Scientist: Our target is a bacterial DUF3387 domain-containing protein, possibly just one domain of it. The site spans helices and neighbouring loops, and the binder is an antibody Fv.

Target: MAKEMLDLADKENEMGLTNEEMAFYDALTKPQVVKDLYTNDQLIGITKELTEQLRKSRTIDWEKTESARAGMRRMIKRVLKKYDYPPEGDEEAMTTVIQQCEMWTDNI

Starting design: VH: EVQLVESGGGLVQPGGSLRLSCAASGFTFSVHSMVWVRQAPGKGLEWVAFIESYLLNTYYADTMKGRFTISRDNSKNTLYLQMNSLRAEDTAVYYCTRLSPGRFHLDVWGQGTLVTVSS VL: DIQMTQSPSSLSASVGDRVTITCSASSSVKLIYWYQQKPGKSPKPWIYRTSKLYSGVPSRFSGSGSGTDFTLTISSLQPEDFATYYCQHGGQNPGTFGQGTKVEIK

Predicted structure:
Amino acid sequence: MAKEMLDLADKENEMGLTNEEMAFYDALTKPQVVKDLYTNDQLIGITKELTEQLRKSRTIDWEKTESARAGMRRMIKRVLKKYDYPPEGDEEAMTTVIQQCEMWTDNI
Amino acid sequence: EVQLVESGGGLVQPGGSLRLSCAASGFTFSVHSMVWVRQAPGKGLEWVAFIESYLLNTYYADTMKGRFTISRDNSKNTLYLQMNSLRAEDTAVYYCTRLSPGRFHLDVWGQGTLVTVSS
Amino acid sequence: DIQMTQSPSSLSASVGDRVTITCSASSSVKLIYWYQQKPGKSPKPWIYRTSKLYSGVPSRFSGSGSGTDFTLTISSLQPEDFATYYCQHGGQNPGTFGQGTKVEIK
């Protein structure tokens, strides 16, 4: 039962994203304009890079301190800047993505 | 500085082949989708081929489908266009262009390379 | 595919004139982009997301429109505005370009 549920959690959808990764994708695309400004390929690329970096943080001395949270936010911003995210005029989109990443780390 | 530099253009007979190259510098090539755009003498702009940054899917304008192949080598920061079965109407300046993430326009253009197809 | 039709194909106007170029899509599009090209040079991005000026573009340029009808306007034409202007729609793939509008100064 628990192993079967974990195996389902790793299953990728038709975009190549796991359920875990879809949560980040949904956060990125929450502003309606994002799908007009980015190709789906770019959005998948951002999602995969974010989740890869967050998983690396989890395996190296992870802890839920303010110092660790600040480091995570800097990493998230650095990844998003590579893709020119958020779109000009949508600064709240950055906050949404950061909140989703923090929710993910808080629940592990 | 951000640059795209095309090479490989020249004079070729109908039915011949050419391979165009585009060297990219000053930006993270692997996160940008790339586009070849051409312009025949005295004519407008026409996109030719498009390659995605992550999934690497390729797309072609209907008139080039089957004759041209777009590819990229991210380890060399280079974009390619293999052109086969060339025709006189393929005579154009070929531009290497970068798709802007977050603005969805072609934000960086090379200076172009001329392909002339004539007997 | 969505066809983009620009009007006029060419125009001639005096320095200081207000110039308007239109771009019509064969079906509704959300956003369009404008490029400026001078003879012998590569196109330059000019206006993005229908109405936003690319860095370095003079404020006398503006873009507007929605649905199928879009415009580029030069409020007071200057000698350096001699160029051909192209519109393009975009989405998940590069869209087609308009045929271009050549602007000449008398």

Colleague: Every structure and binding effect here is computed, not measured. Binder residues carry HC or LC for heavy or light chain, numbered sequentially along each; unprefixed residues are the target's. Initially, HC Ser53, HC Tyr54 and HC Leu55 in CDR-H2 make backbone hydrogen bonds to Asp41. CDR-H3 reaches Leu37, Thr39, Tyr83 and Asp84, while the light chain meets Asp36 through Asn40, and Glu88.

Scientist: How do LC p.Lys30Tyr and LC p.Gln92Asp alter the interaction in the first round?

Colleague: It is predicted to diminish. In CDR-L1, tyrosine trades a salt bridge with Asp36 for packing against Leu37. In CDR-L3, the shorter aspartate loses glutamine's hydrogen bonds to the Tyr38 and Asn40 backbone. The start remains the working design.

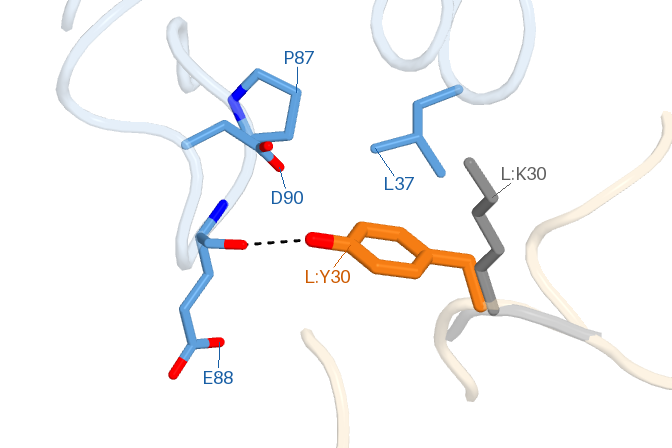
LC p.Lys30Tyr near Leu37 and Glu88, with the old binder laid onto the new pose: old side chain gray, new orange, target residues blue. In every panel, a dashed line is a polar contact in that particular model; the description keeps to bonds found in a majority of the models.

Scientist: In which direction do HC p.Ser53Lys and HC p.Pro101Trp push binding?

Colleague: Sharply downward, in the prediction. Serine hydrogen-bonds to Asp41 and proline rests against Tyr83. Their bulkier replacements may crowd the site, but no reliable pose emerges to show it.

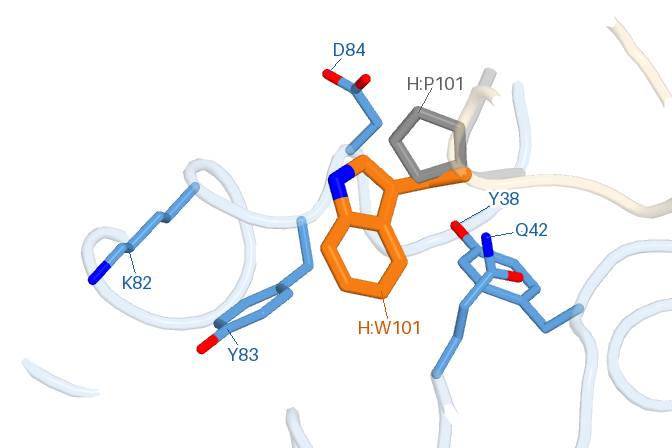
HC p.Pro101Trp near Tyr38, Gln42 and Tyr83.

Scientist: With HC p.Phe104Ile and LC p.Gln92Asp, does the binder hold on as well as before?

Colleague: Yes, it is predicted to hold better, and this becomes the working design. Isoleucine keeps the CDR-H3 packing against Leu37 and Thr39, while aspartate only grazes Thr39. HC Thr28 gains contact with Lys82, and HC Pro101 with Tyr38. Perhaps the smaller hydrophobic side chain lets the heavy chain settle, though neither edit is isolated.

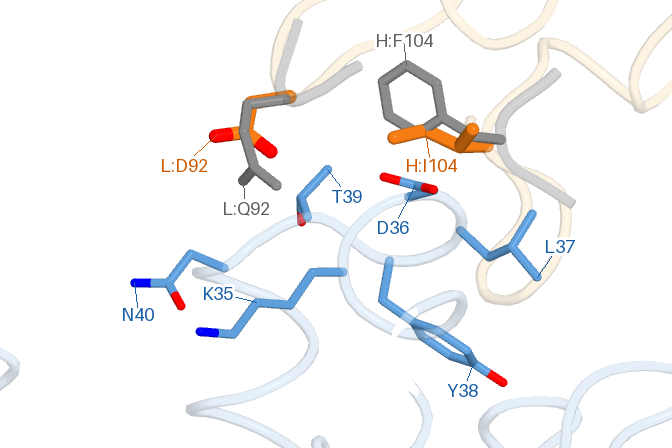
HC p.Phe104Ile and LC p.Gln92Asp beside Leu37, Tyr38 and Thr39.

Scientist: Is binding preserved, improved or reduced following HC p.Ser33Asp, HC p.Ser53Thr and LC p.Tyr48Asn?

Colleague: Greatly reduced, as modelled. The CDR-H1 aspartate hydrogen-bonds to Thr39 but puts negative charge near Asp41, which probably repels it. Threonine keeps only the backbone bond to Asp41, and asparagine loses the framework tyrosine's hydrogen bond to Glu88.

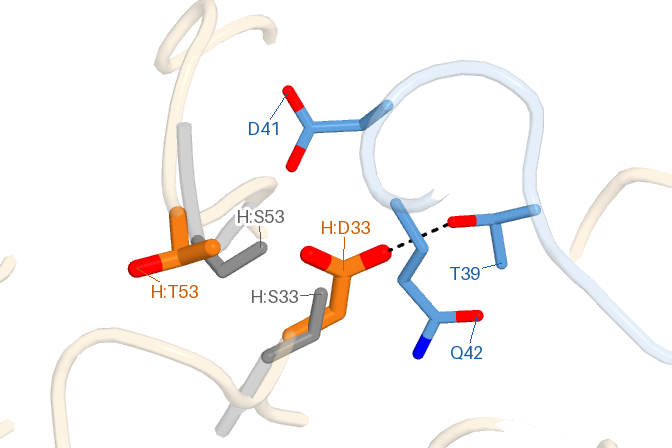
HC p.Ser33Asp and HC p.Ser53Thr with Thr39, Asp41 and Gln42.

Scientist: What do HC p.Leu99Ser and LC p.Tyr48Lys do to the interaction?

Colleague: They are predicted to weaken it. Lysine turns the Glu88 hydrogen bond into a salt bridge, but HC Pro101 loses its packing against Tyr83. HC Leu99 hardly meets the target, so any cost of serine there may come through the shape of CDR-H3.

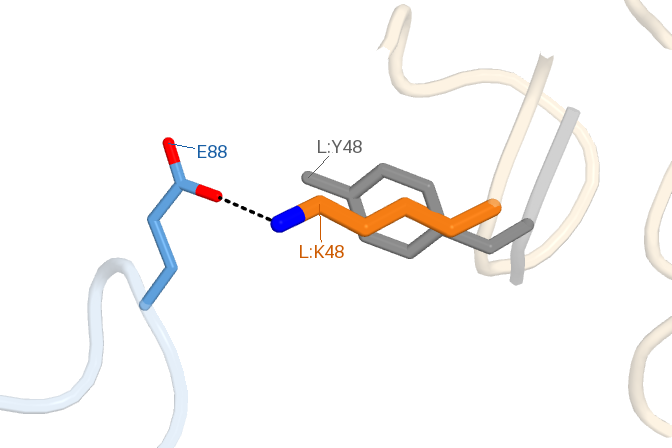
LC p.Tyr48Lys beside Glu88.

Scientist: Which way does binding move with HC p.Arg103Ile and HC p.Ile104Pro?

Colleague: Predicted binding goes down. HC position 103 makes little contact either way, but proline gives up the packing against Leu37 and Thr39. The backbone bond between HC Gly102 and Leu37 also disappears. Proline's constrained backbone may distort the loop, outweighing gains elsewhere.

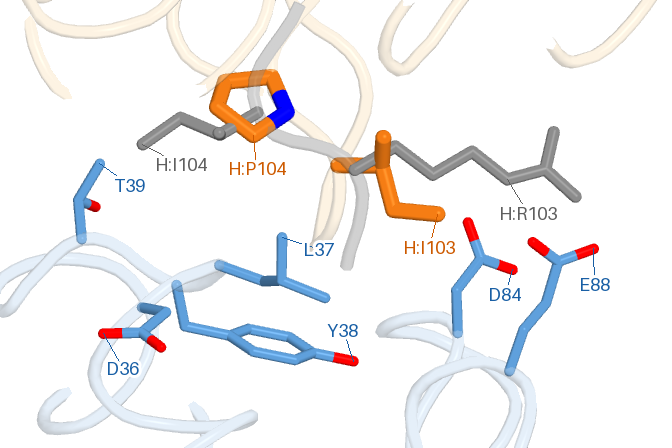
HC p.Arg103Ile and HC p.Ile104Pro near Leu37, Thr39 and Asp84.

Scientist: Does a variant with HC p.Ser53Arg and LC p.Asp92Thr keep its hold?

Colleague: No, its expected hold is far weaker, and its placement is uncertain. LC Asp92 has little contact to lose, so I suspect the long arginine fits poorly where serine meets Asp41, despite its complementary charge.

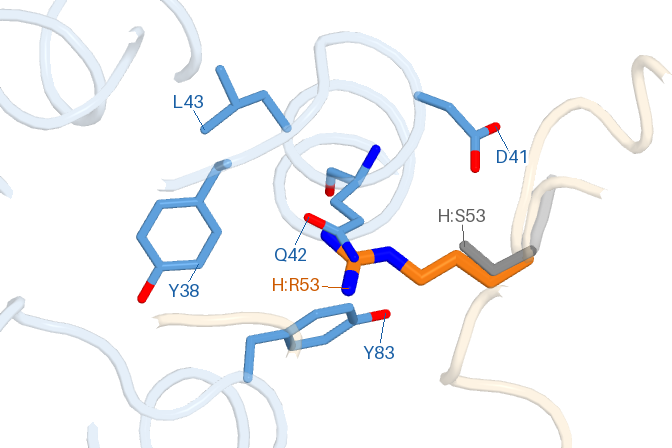
HC p.Ser53Arg laid onto the earlier design's pose, near Asp41, Gln42 and Tyr83.

Scientist: Do HC p.Ser53Asp, LC p.Leu31Ile and LC p.Tyr48Gly preserve, improve or reduce binding?

Colleague: They reduce predicted binding severely. Without a trustworthy pose, I can only reason from the old contacts: aspartate would face the like-charged Asp41, and glycine cannot replace tyrosine's bond to Glu88. LC Leu31 only brushes Asp36 and Leu37.

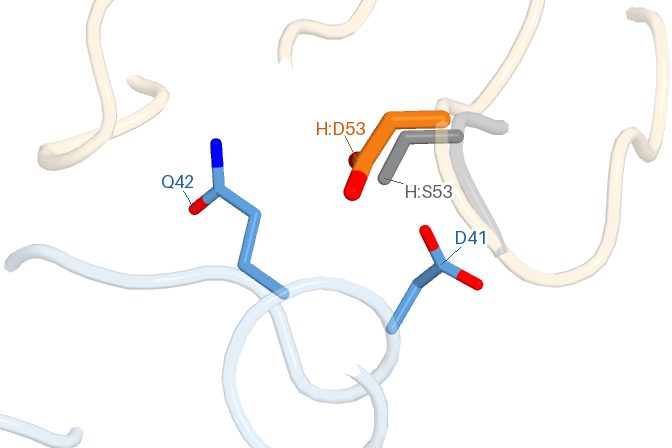
HC p.Ser53Asp with Asp41 and Gln42.

Scientist: How does the interaction respond to HC p.Val31Tyr and HC p.Ile104Phe?

Colleague: It is much diminished in the prediction. Valine in CDR-H1 packs against Lys82 and Tyr83, whereas tyrosine merely skims Glu49 and Tyr83. The restored phenylalanine finds no stable contact, and the packing gained earlier by HC Thr28 and HC Pro101 goes. The larger rings may prevent close seating.

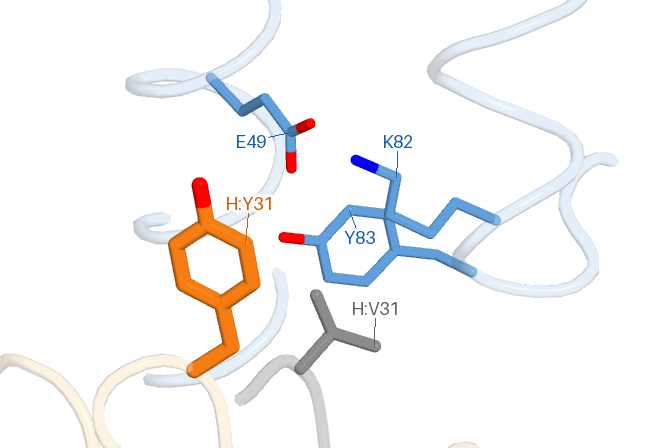
HC p.Val31Tyr near Glu49, Lys82 and Tyr83.

Scientist: Where do HC p.Ser53Asp and HC p.Leu99Phe send binding in this round?

Colleague: Downward, as computed. Phenylalanine gains packing against Thr39. Aspartate keeps the backbone bond to Asp41 but replaces serine's side-chain bond with a close like charge, which plausibly costs more than the packing returns.

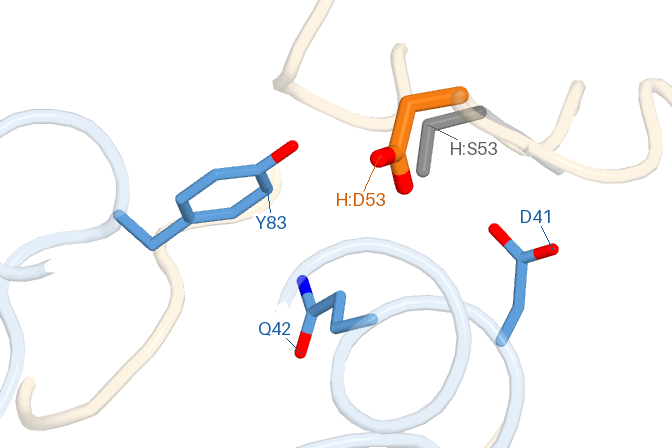
HC p.Ser53Asp beside Asp41, Gln42 and Tyr83.

Scientist: Is the hold as good after HC p.Gly102Glu and LC p.Lys30Phe?

Colleague: No, it is predicted to be much poorer. Glutamate loses glycine's backbone bond to Leu37, although HC Arg103 picks one up, and it brings an acid towards Glu88. Phenylalanine forfeits the Asp36 salt bridge. Both edits make the binder more negative, which probably suits this acidic surface badly.

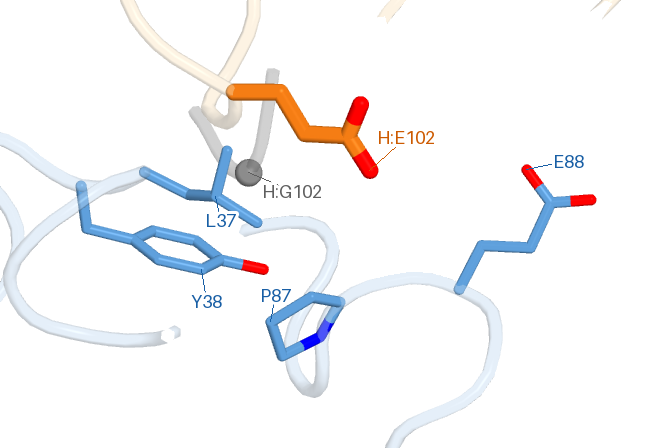
HC p.Gly102Glu near Leu37, Pro87 and Glu88.

Scientist: Is binding kept, raised or lowered by HC p.Tyr54Pro and LC p.Asp92Gln?

Colleague: Lowered a great deal, by prediction, with no dependable pose. Tyrosine lies along the helix at Ile44, Gly45 and Lys48. Proline lacks both its aromatic ring and a backbone NH, so it would probably sacrifice that packing and the bond to Asp41.

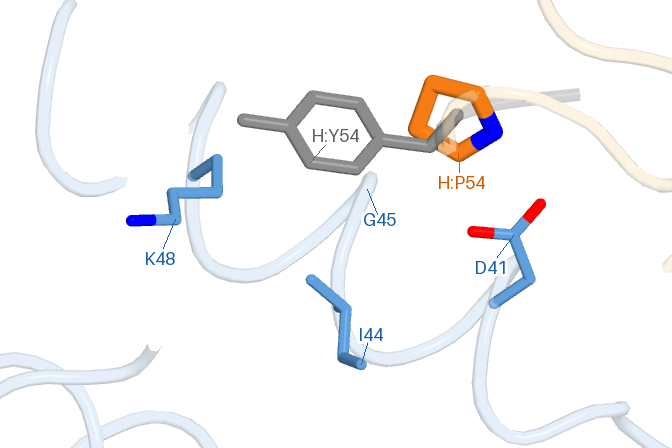
HC p.Tyr54Pro with Asp41, Ile44, Gly45 and Lys48.

Scientist: How do HC p.Tyr54Arg and HC p.Leu55Phe change the interaction?

Colleague: The modelled interaction is far weaker. Both original residues bond to Asp41 through their backbones while their side chains cover the helix. A flexible charge and a larger ring may upset that fit, but the pose is too uncertain to say.

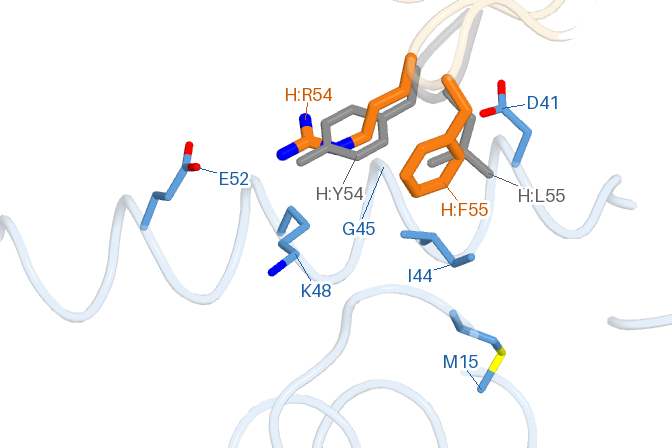
HC p.Tyr54Arg and HC p.Leu55Phe near Met15, Asp41 and Ile44.

Scientist: In which direction do HC p.Thr28Val and HC p.Arg103Phe take binding?

Colleague: Down, according to the prediction. Phenylalanine packs against Leu37, Tyr38, Asp84 and Pro87, where arginine makes only glancing contact. However, the pose shifts: valine loses threonine's contact with Lys82, and HC Val31 leaves Lys82 and Tyr83. More local packing need not improve the whole interface.

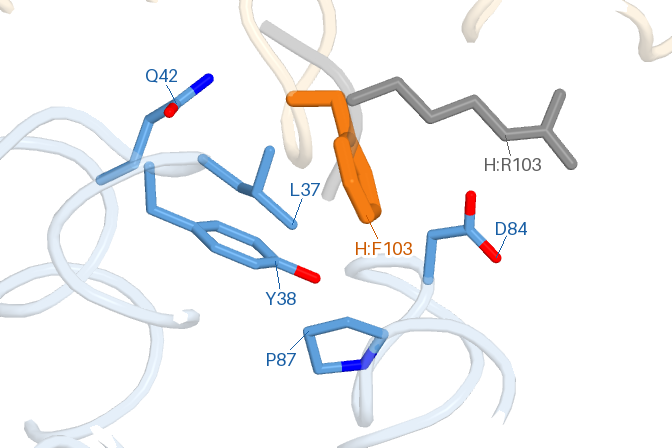
HC p.Arg103Phe among Leu37, Tyr38, Asp84 and Pro87.

Scientist: Does the binder hold as well with HC p.Ser53His, HC p.Ile104Phe and LC p.Tyr48Asn?

Colleague: No, it is expected to hold less well. Histidine retains the Asp41 hydrogen bonds, so the trouble may lie elsewhere. Phenylalanine keeps Thr39 but loses Leu37, HC Gly102 loses its Leu37 bond, and neither LC Asn48 nor LC Arg49 hydrogen-bonds to Glu88.

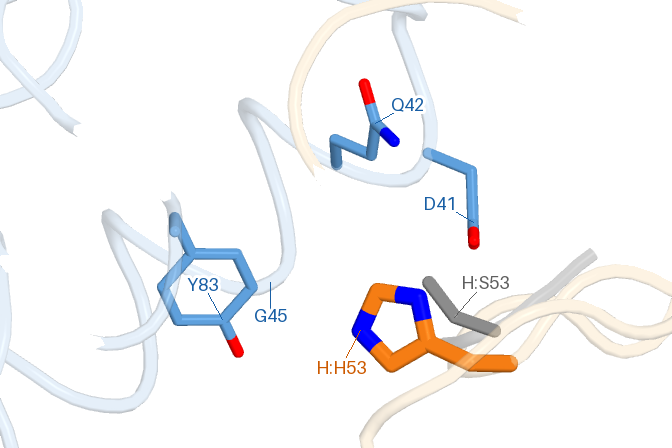
HC p.Ser53His near Asp41, Gln42 and Gly45.

Scientist: Following HC p.Ser53Ala and HC p.Pro101Leu, is binding preserved, improved or reduced?

Colleague: Improved, as predicted, and both edits join the working design. Alanine keeps the backbone bond to Asp41, suggesting serine's hydroxyl is dispensable. Leucine packs against Lys82 and Tyr83 and makes a backbone bond to Gln42, possibly using the NH that proline lacks. The pose shifts, with HC Ser33 bonding to Asp41 and HC Leu55 reaching Met15, while HC Thr28 and HC Val31 lose their packing.

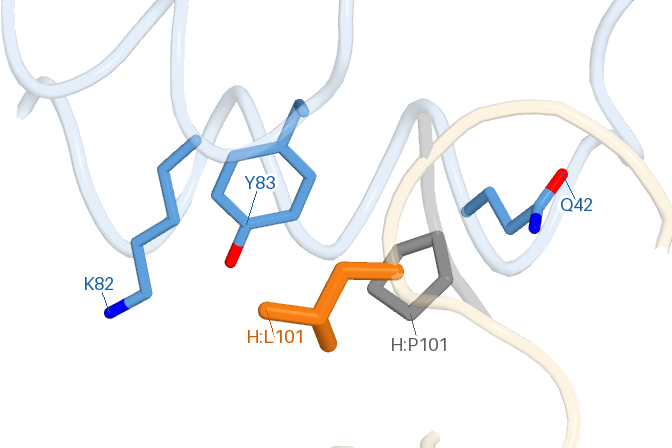
HC p.Pro101Leu with Gln42, Lys82 and Tyr83, the old binder laid onto the new pose.

Scientist: What effect do LC p.Lys30Ser, LC p.Leu31Pro and LC p.Gly95Ile have on the interaction?

Colleague: It is predicted to be enhanced, so all three are carried forward. Serine and proline give up packing against Asp36 and Leu37 respectively, and LC position 95 has no stable contact before or after. HC Leu99 gains packing against Gln42, but these contacts do not really explain the improvement.

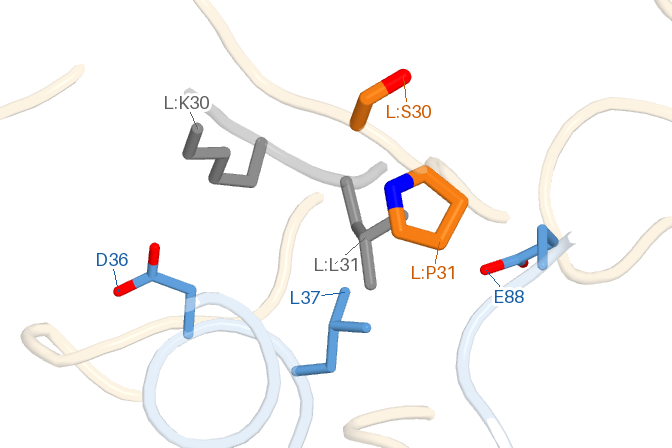
LC p.Lys30Ser and LC p.Leu31Pro near Asp36, Leu37 and Glu88.

Scientist: Which way do HC p.Tyr54Asn, HC p.Arg103Lys and LC p.Arg49His push binding?

Colleague: Downward, as modelled. In the working design, HC Arg103 now packs against Leu37 and Tyr38, hydrogen-bonds to Tyr38 and the Asp84 and Pro86 backbone, and forms salt bridges with Asp84 and Glu88. Lysine, in a shifted pose, makes just a backbone bond to Leu37, suggesting charge alone cannot replace arginine's branched head. Histidine in CDR-L2 trades salt bridges with the same acids for contacts with Asp36 and Leu37. Asparagine adds bonds to Asp41 but loses Ile44.

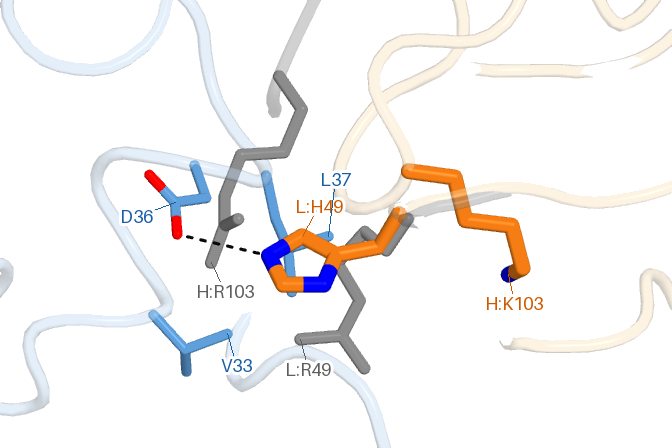
HC p.Arg103Lys and LC p.Arg49His near Val33, Asp36 and Leu37, the old binder laid onto the new pose.

Scientist: Which design comes out best overall?

Colleague: The one carrying HC p.Ser53Ala, HC p.Pro101Leu, HC p.Phe104Ile, LC p.Lys30Ser, LC p.Leu31Pro, LC p.Gln92Asp and LC p.Gly95Ile. It is predicted to bind far better than the start, with a confidently modelled interface.

Final design: VH: EVQLVESGGGLVQPGGSLRLSCAASGFTFSVHSMVWVRQAPGKGLEWVAFIEAYLLNTYYADTMKGRFTISRDNSKNTLYLQMNSLRAEDTAVYYCTRLSLGRIHLDVWGQGTLVTVSS VL: DIQMTQSPSSLSASVGDRVTITCSASSSVSPIYWYQQKPGKSPKPWIYRTSKLYSGVPSRFSGSGSGTDFTLTISSLQPEDFATYYCQHGGDNPITFGQGTKVEIK

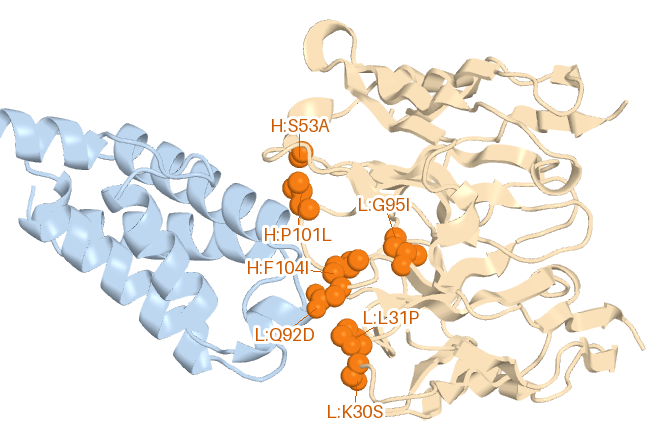
The whole final complex, with the target pale blue, the binder pale orange and side chains that differ from the start as orange spheres.

Scientist: So what does this target want from a binder?

Colleague: The edits come in groups, so preferences at single positions are inferences. The predictions favor a CDR-H2 backbone that grips Asp41 through HC positions 53 to 55, with a small alanine or serine at 53, tyrosine at 54 against Ile44 and Gly45, and leucine at 55 against Met15 and Ile44. In CDR-H3, they favor backbone bonds to Gln42 and aliphatic packing: HC Leu99 on Gln42, HC Leu101 on Lys82 and Tyr83, and HC Ile104 on Leu37 through Thr39. For the acidic Asp84 and Glu88, they favor HC Arg103 and LC Arg49.

They argue against new acids near Asp41 or Glu88, bulky residues at HC position 53, and proline at HC positions 54 or 104. Every variant replacing LC Tyr48 also fares worse, although it is not among the main final contacts. Above all, they disfavor adding an attractive contact while loosening the fit around it.